How can a small helical protein grip a surface made mostly of loops, where charged side chains and backbone groups alternate with small nonpolar patches? Any polar group it buries gives up water and needs a new partner. That is the problem this site on a bacterial DUF3048 domain-containing protein poses for an 88-residue minibinder.

Target: MRASKVSISFLILLLTACGSASDTVSSKASESPAPPKPLVHPLSGRDASASAVLAVKIDDTKQAHPQIGLASADVVYVEQVEGGLTRLAAIFSSEIPTQIGPVRSARISDIDVLAPYGRVAFAYSGAQSKLLPVIAKANVVNLGAQRESPKIYYRDETRYAPTNLILDPIALLAKAEGVVIAKSVGWSFGSLPAGGETLTSVEMNWPASSYLATWSNTEKRWLLSHDGDVDVDSLGAQLGPSTLVVQMVRIHPSEYGDKFGGNTPMSETVGTGEAFVLRDGRVFKTIWSRPDLASGTTFTLSNGEEMLFAPGQVWIWLADRTKSPKILPDRTPVTLVATSTPKTAVPSASPSK

Starting binder: MERKDYKNFIDDLFYMLFDDVGERGEPRLSKIYNSFKKKLKEEDPKEVSKLGMKFALDFYSKVKGGEYALEIFVEKHKKVIEKLKEEE

Structure prediction before any mutation:
Amino acid sequence: MRASKVSISFLILLLTACGSASDTVSSKASESPAPPKPLVHPLSGRDASASAVLAVKIDDTKQAHPQIGLASADVVYVEQVEGGLTRLAAIFSSEIPTQIGPVRSARISDIDVLAPYGRVAFAYSGAQSKLLPVIAKANVVNLGAQRESPKIYYRDETRYAPTNLILDPIALLAKAEGVVIAKSVGWSFGSLPAGGETLTSVEMNWPASSYLATWSNTEKRWLLSHDGDVDVDSLGAQLGPSTLVVQMVRIHPSEYGDKFGGNTPMSETVGTGEAFVLRDGRVFKTIWSRPDLASGTTFTLSNGEEMLFAPGQVWIWLADRTKSPKILPDRTPVTLVATSTPKTAVPSASPSK
Amino acid sequence: MERKDYKNFIDDLFYMLFDDVGERGEPRLSKIYNSFKKKLKEEDPKEVSKLGMKFALDFYSKVKGGEYALEIFVEKHKKVIEKLKEEE
Repeated sequence: MRASKVSISFLILLLTACGSASDTVSSKASESPAPPKPLVHPLSGRDASASAVLAVKIDDTKQAHPQIGLASADVVYVEQVEGGLTRLAAIFSSEIPTQIGPVRSARISDIDVLAPYGRVAFAYSGAQSKLLPVIAKANVVNLGAQRESPKIYYRDETRYAPTNLILDPIALLAKAEGVVIAKSVGWSFGSLPAGGETLTSVEMNWPASSYLATWSNTEKRWLLSHDGDVDVDSLGAQLGPSTLVVQMVRIHPSEYGDKFGGNTPMSETVGTGEAFVLRDGRVFKTIWSRPDLASGTTFTLSNGEEMLFAPGQVWIWLADRTKSPKILPDRTPVTLVATSTPKTAVPSASPSK
Repeated sequence: MERKDYKNFIDDLFYMLFDDVGERGEPRLSKIYNSFKKKLKEEDPKEVSKLGMKFALDFYSKVKGGEYALEIFVEKHKKVIEKLKEEE
């Protein structure tokens, strides 16, 4: 049976024993093929092929920590929910882990957040009764736990409900049909732009939750603390993206809520506003723009150029535009920088050959 | 009908309710859910499931817009619900 997946030439042919003679055609090889470029995943810039997109709602309460599988996500959104708490929408494509969770319910903001991704596989625990028919009409593959097997969504008895639902994403995707292949959703990956300000950390507060991100030169990512605690996953690794976006949005009461007075806030992700993009130890002030529901979000520097992201995981903090992030600048003294900065710390980092 | 089917029925039932009770109600509902899980281990799971269904129907009689969630739940657990209607 011939595999239609011939994209990897060295893995293609069970007849590769015949490939040992390929170098004998030196005249054809005289045009020295360009070295293969790394793959650039459209969502995260990771060295991976574009593949099916899985979006998962993940609980962000203290009881839900440590979370499972988040390091494999390409994009993670932090969204305000009832009571001023946060909940995550995590987008997986480049790497599908063996477990994801704790899975939590969808909210009205997710409809708009997911729209630019296309027909994603959408995994969630459930939703407010009034939201369920809205999700049913959305352009997603609706894979909520309410319609799925307890073998795909299982409850971890060492955790408390409703913070104990765990997903088998491989099994879920195996049954999914018509899932979109990852595509750009407005940002691109590339070299560090000129400018920006160096910083030690950034903090953002939601009414009942907070995040602190601290730059690690060693790990080349923004290490997270959540609600004052080091934010570790179930494997003991600290969470943290290569690029962090603090996207300033309007957050307002929606028509959704619970019967006991808890309103579900709506984060408006269509429109324009200010965003702080953090990469490589620097913060860049940008303008985000998303003209309509189907469009992705662009981030533009003050000089009009595109803000390029660093390859790796992206986190997007959907933050209230009436507030400001707390930024701690890096003010390394000039003398110390001139004498203690590693002068050969860049070992040909970009082999774009 | 196996005990695991009644367990899954109760688990799904309470997860459906958690979505409409809100964060203020979650601690109380969690205690009730834990009570049902204990009953499933100690009592006739068919009778426990009848109590669970009665609890959910009472809950949604007081919650506007709950019919869509109930329809999804009833469709998934149709065979269990048919067993609950059988009397001995």

Every structure and binding outcome here comes from computation rather than experiment. Each design modifies the baseline, the best binder so far. Mutated residues belong to the binder, and the partners they contact belong to the target.

Q: E26, in helix 2, forms a salt bridge with target R104 and touches P162, while A69, in helix 4, grazes S129 and L132. Do E26Y and A69W disrupt association with the target?

A: Yes, predicted association is severely disrupted. Y26 keeps P162 but trades the salt bridge for a hydrogen bond. W69 spreads over target G126, S129, L132 and Q146. Lost charge pairing or excess bulk could be responsible.

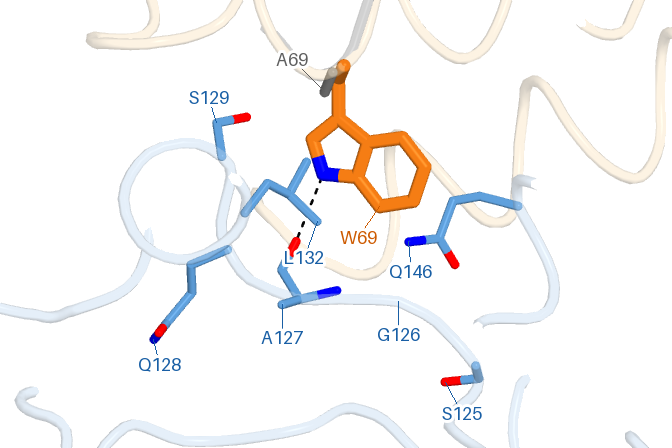
A69W near target G126, S129, L132 and Q146, with the old side chain gray, the new one orange and target residues blue. The close-ups each come from a single predicted structure, whose polar contacts are dashed; the discussion ignores those that don't recur across predictions.

Q: F18, in helix 1, rests on target A161 and P162, loop residue G22 skims D258, and K37, in helix 2, has no stable partner. Is F18S with G22A and K37I an improvement or a regression?

A: A large predicted regression. A22 contacts target D258, but neither S18 nor I37 engages the target consistently. Losing the aromatic ring is a plausible cause, though it is not tested alone.

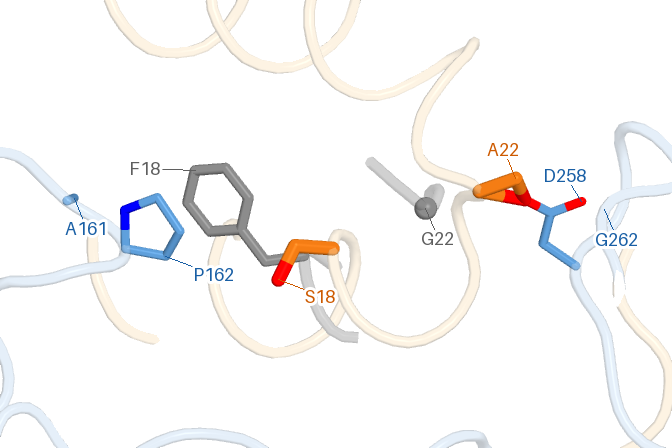
G22A and F18S with target A161, P162 and D258.

Q: Loop residue E23 lies near another negative charge, target E82. Does E23F loosen the binder's hold?

A: Yes, the modelled hold is reduced. F23 meets target E82, G83 and L85, but binder K7 and D12 lose their salt bridges to E157 and R155. In this baseline, those losses may outweigh the relief from repulsion.

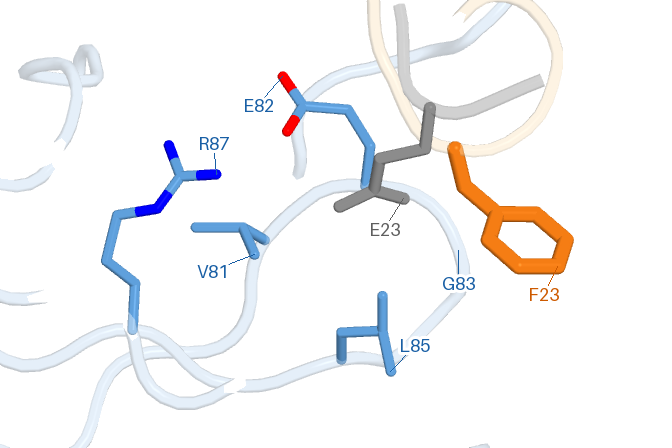
E23F beside target E82, G83 and L85.

Q: D19, in helix 1, lies against target G126 and A127, hydrogen-bonding to the latter's backbone, and E23 still neighbors E82. Judge D19V with E23L: does binding drop?

A: Yes, predicted binding drops steeply. V19 touches target S105, G126 and A127, and L23 touches E82 and L85. Valine's side chain cannot hydrogen-bond, so it may cover polar groups without satisfying them.

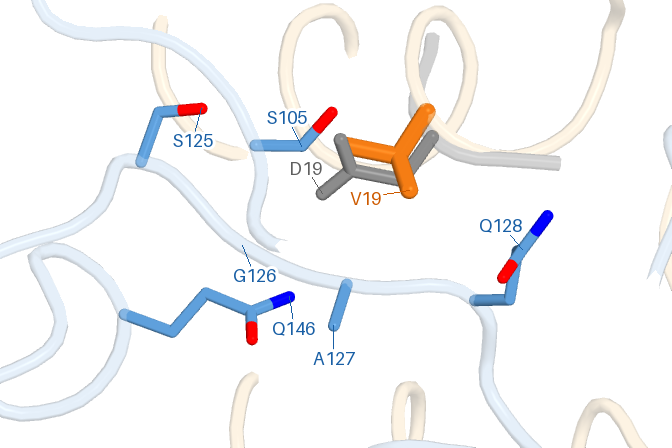
D19V with target S105, G126 and A127.

Q: In helix 1, N8 touches target P150. Y15 nestles among S125, R155, P162 and L165, hydrogen-bonding to N164 and the P162 backbone. Do N8Y and Y15Q disrupt association?

A: No, predicted association is promoted, and both mutations enter the baseline. Y8 stays on target P150, and Q15 hydrogen-bonds to R155. Binder D19 exchanges its bond to A127 for bonds to S125 and R107. The slimmer glutamine may let the helix settle differently, or tyrosine may cover the proline better.

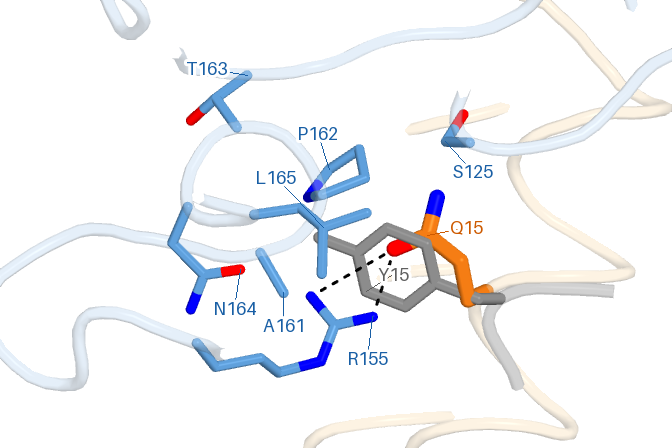
Y15Q among target S125, R155, P162, N164 and L165.

Q: Y8 rests on target P150. D19 now pairs with R104 and hydrogen-bonds to S125 and the G126 backbone. Is Y8F with D19V an improvement or a regression?

A: A large computed regression. F8 preserves the proline contact, whereas V19 stays in place but loses those polar interactions. Two poor designs now share D19V, making it the likelier cause.

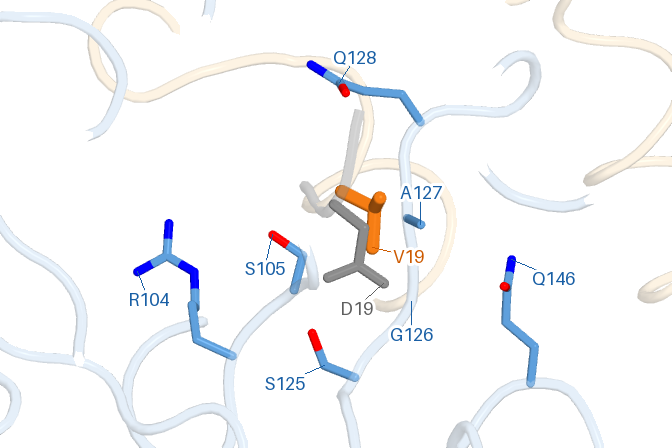
D19V with target R104, S105, S125 and G126.

Q: D19 has that same polar network, and Y68, in helix 4, touches target S129 and P133. Do D19S and Y68M reduce the hold?

A: Yes, the expected hold is weaker. S19 makes hydrogen bonds through its backbone but loses target R104 and S125, while M68 lies on L132 and P133. Serine may be too short to replace aspartate, and it lacks the charge, although Y68M could also contribute.

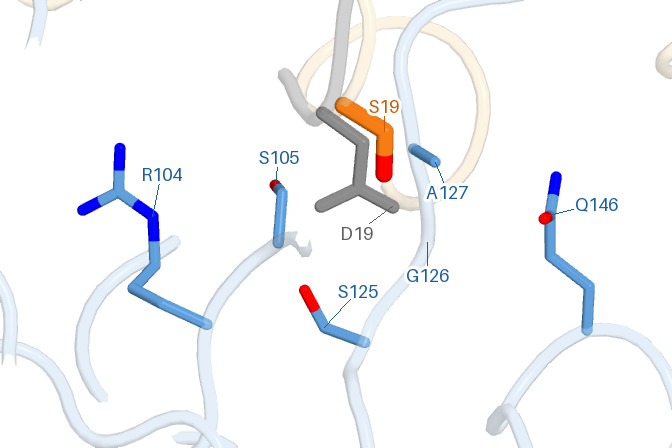
D19S near target R104, S125, G126 and A127.

Q: G22 only brushes target E82 and R107. Judge G22Y: does binding drop?

A: Yes, computed binding drops, even though Y22 reaches target E82, G257, D258, G262 and N263 and hydrogen-bonds to Q128. These new contacts do not explain the result. Perhaps the binder's loop needs glycine's flexibility, which would also fit the earlier design containing G22A.

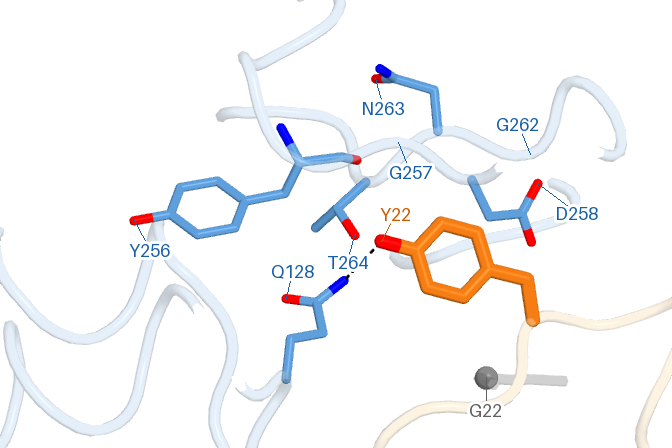
G22Y among target Q128, G257, D258, G262 and N263.

Q: D19 pairs with target R104 and lines the stretch from S125 to A127, while Y68 meets S129 and P133. Do D19E and Y68N disrupt association?

A: No, predicted association is about the same, and the baseline stays. E19 hydrogen-bonds to target S105, S125 and the backbones of G126 and A127. N68 bonds to the S129 backbone and still touches P133. A carboxylate at position 19 seems to suit this polar pocket even without the salt bridge.

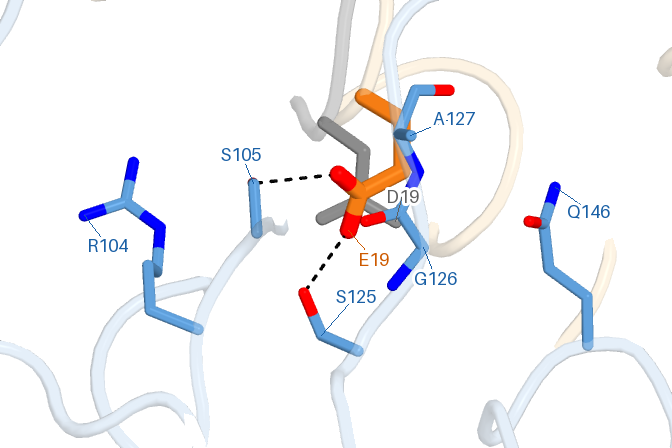
D19E with target S105, S125, G126 and A127.

Q: D11, in helix 1, sits near the like charge of target E157. E23 lies close to D59, touches L85 and forms salt bridges with R87 and R104. Is D11G with E23K an improvement or a regression?

A: Neither; it is predicted to perform on par and is not kept. The G11 backbone bonds to target R155, and K23 retains only L85. Relieved repulsion may offset the lost salt bridges.

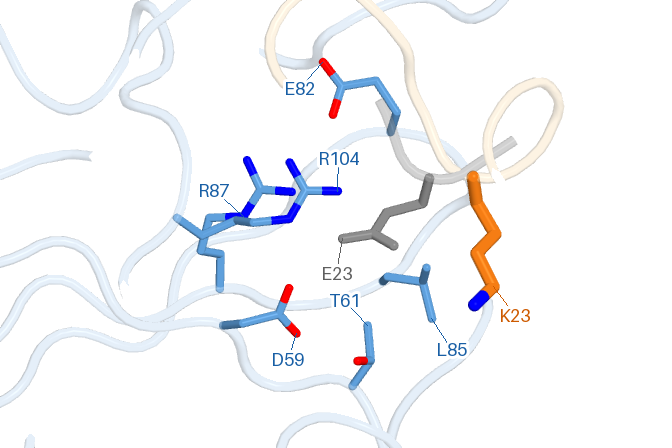
E23K near target D59, L85, R87 and R104.

Q: Y8 touches target P150, Q15 hydrogen-bonds to R155, and F18 rests on P162. Do Y8N, Q15W and F18W loosen the hold?

A: Yes, the modelled hold is greatly reduced. N8 keeps target P150, W15 contacts S125, P162 and L165, and W18 covers A161 and P162. Binder D19 loses the bonds to S125 and R107 that arrived with N8Y and Y15Q. A bulky ring at position 15 may push the helix back toward its starting arrangement.

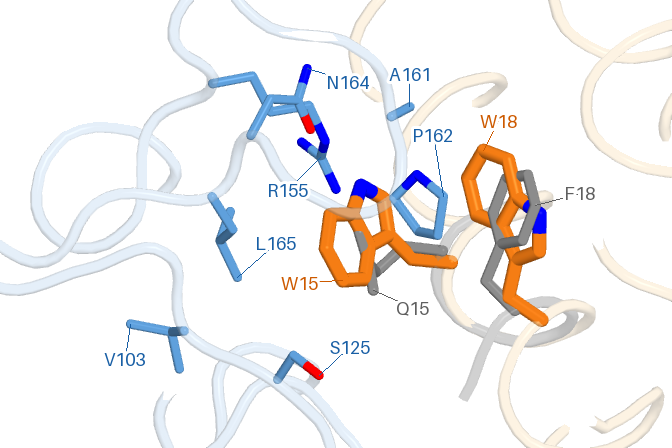
Q15W and F18W with target S125, A161, P162 and L165.

Q: D20, at the end of helix 1, touches target Q128, bonds to the S129 backbone and sits near D258. Judge D20P: does binding drop?

A: No, predicted binding holds roughly steady, and the baseline is unchanged. P20 keeps target Q128 while losing both the hydrogen bond and the repulsion from D258, changes that may cancel.

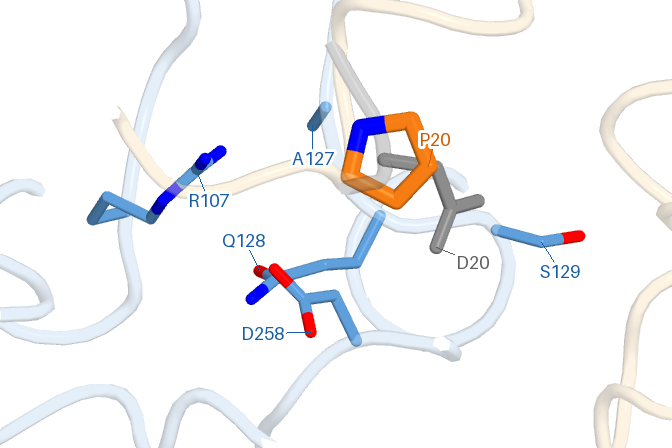
D20P beside target Q128, S129 and D258.

Q: F18 leans on target P162. Does F18W alone disrupt association?

A: No, computed association is promoted, and W18 joins the baseline. It spans target A161 and P162, and binder Q15 gains contact with S125. The broader ring probably covers this nonpolar patch better. This points to Y8N, Q15W or their combination with W18 as the trouble in the earlier triple mutant.

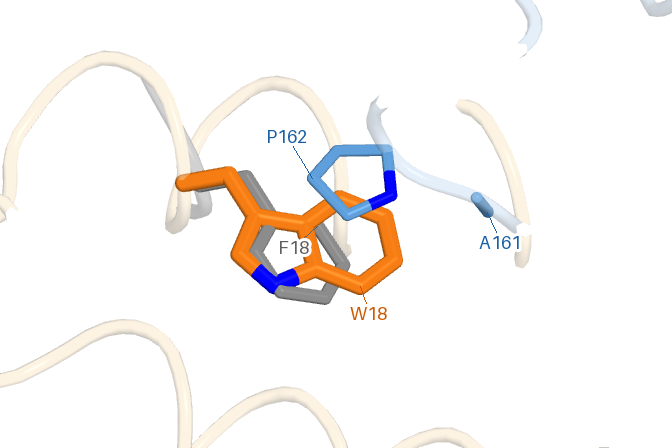
F18W with target A161 and P162.

Q: M16, in helix 1, grazes target Q146, and D20 contacts Q128 and S129. K76, in helix 4, hydrogen-bonds to the backbones of A145 and E148. Is M16Q with D20T and K76L an improvement or a regression?

A: A large predicted regression. The binder cannot be placed reliably on the target, so contacts offer no explanation. Leucine cannot replace lysine's side-chain hydrogen bonds, and M16 might support the binder's fold, but both ideas are conjecture.

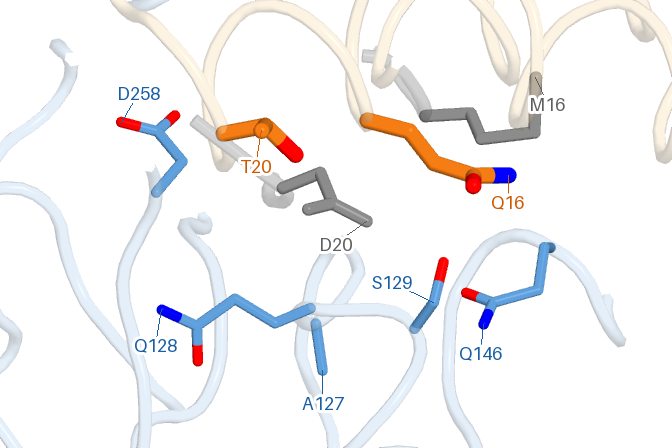
D20T and M16Q with target Q128, S129 and Q146.

Q: E23 touches target L85 and pairs with R87, S30 in helix 2 skims P162, and A69 meets S129, bonding through its own backbone. Do E23F, S30T and A69T reduce the hold?

A: No, the predicted hold becomes firmer, and all three are kept. F23 lies against target E82 and G83, T30 only brushes A161 and P162, and T69 hydrogen-bonds to S129 while touching L132. Threonine may suit this mixed surface without tryptophan's bulk. E23F alone set the starting design back, so its effect may depend on context, or the other mutations may compensate for it.

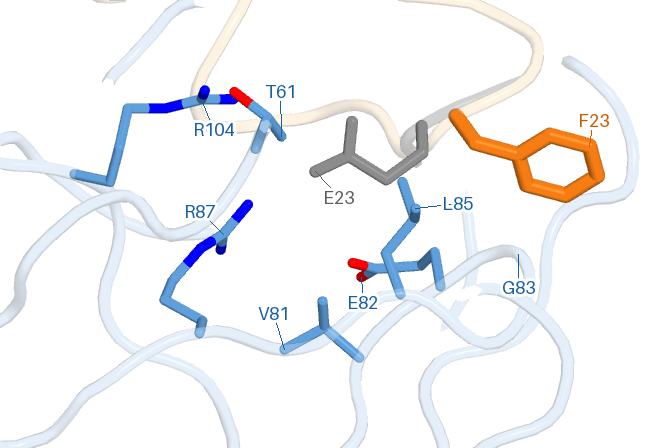
E23F near target E82, G83, L85 and R87.

This last design is the best overall. It carries N8Y, Y15Q, F18W, E23F, S30T and A69T, has a confidently modelled interface, and is predicted to bind far better than the start.

Final binder: MERKDYKYFIDDLFQMLWDDVGFRGEPRLTKIYNSFKKKLKEEDPKEVSKLGMKFALDFYSKVKGGEYTLEIFVEKHKKVIEKLKEEE

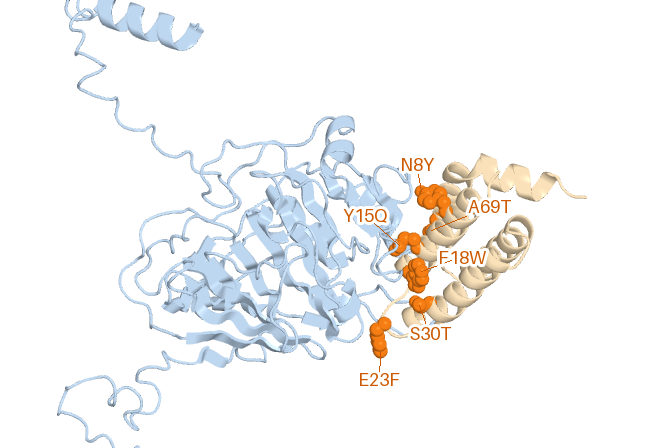
The whole final complex, with the target pale blue, the binder pale orange and side chains that differ from the start as orange spheres.

The predictions favor an interface centered on the binder's first helix. Position 19 wants a carboxylate facing target S105, S125 and the neighboring backbone, and position 18 a broad aromatic ring over A161 and P162. Tyrosine at 8, on target P150, and glutamine at 15, bonding to S125 and R155, are favored as a pair. The best design also retains binder E26 against target R104 and binder K76 against the A145 and E148 backbones, and places a small hydroxyl-bearing residue at 69, though none of these is tested alone. Binder positions 11, 20, 23 and 68 appear more tolerant, depending on accompanying changes.

The predictions argue against tyrosine in place of binder G22 and, less directly, against valine or serine at 19, serine at 18, and tryptophan at 15 or 69. They favor matching each patch's chemistry over simply adding contacts.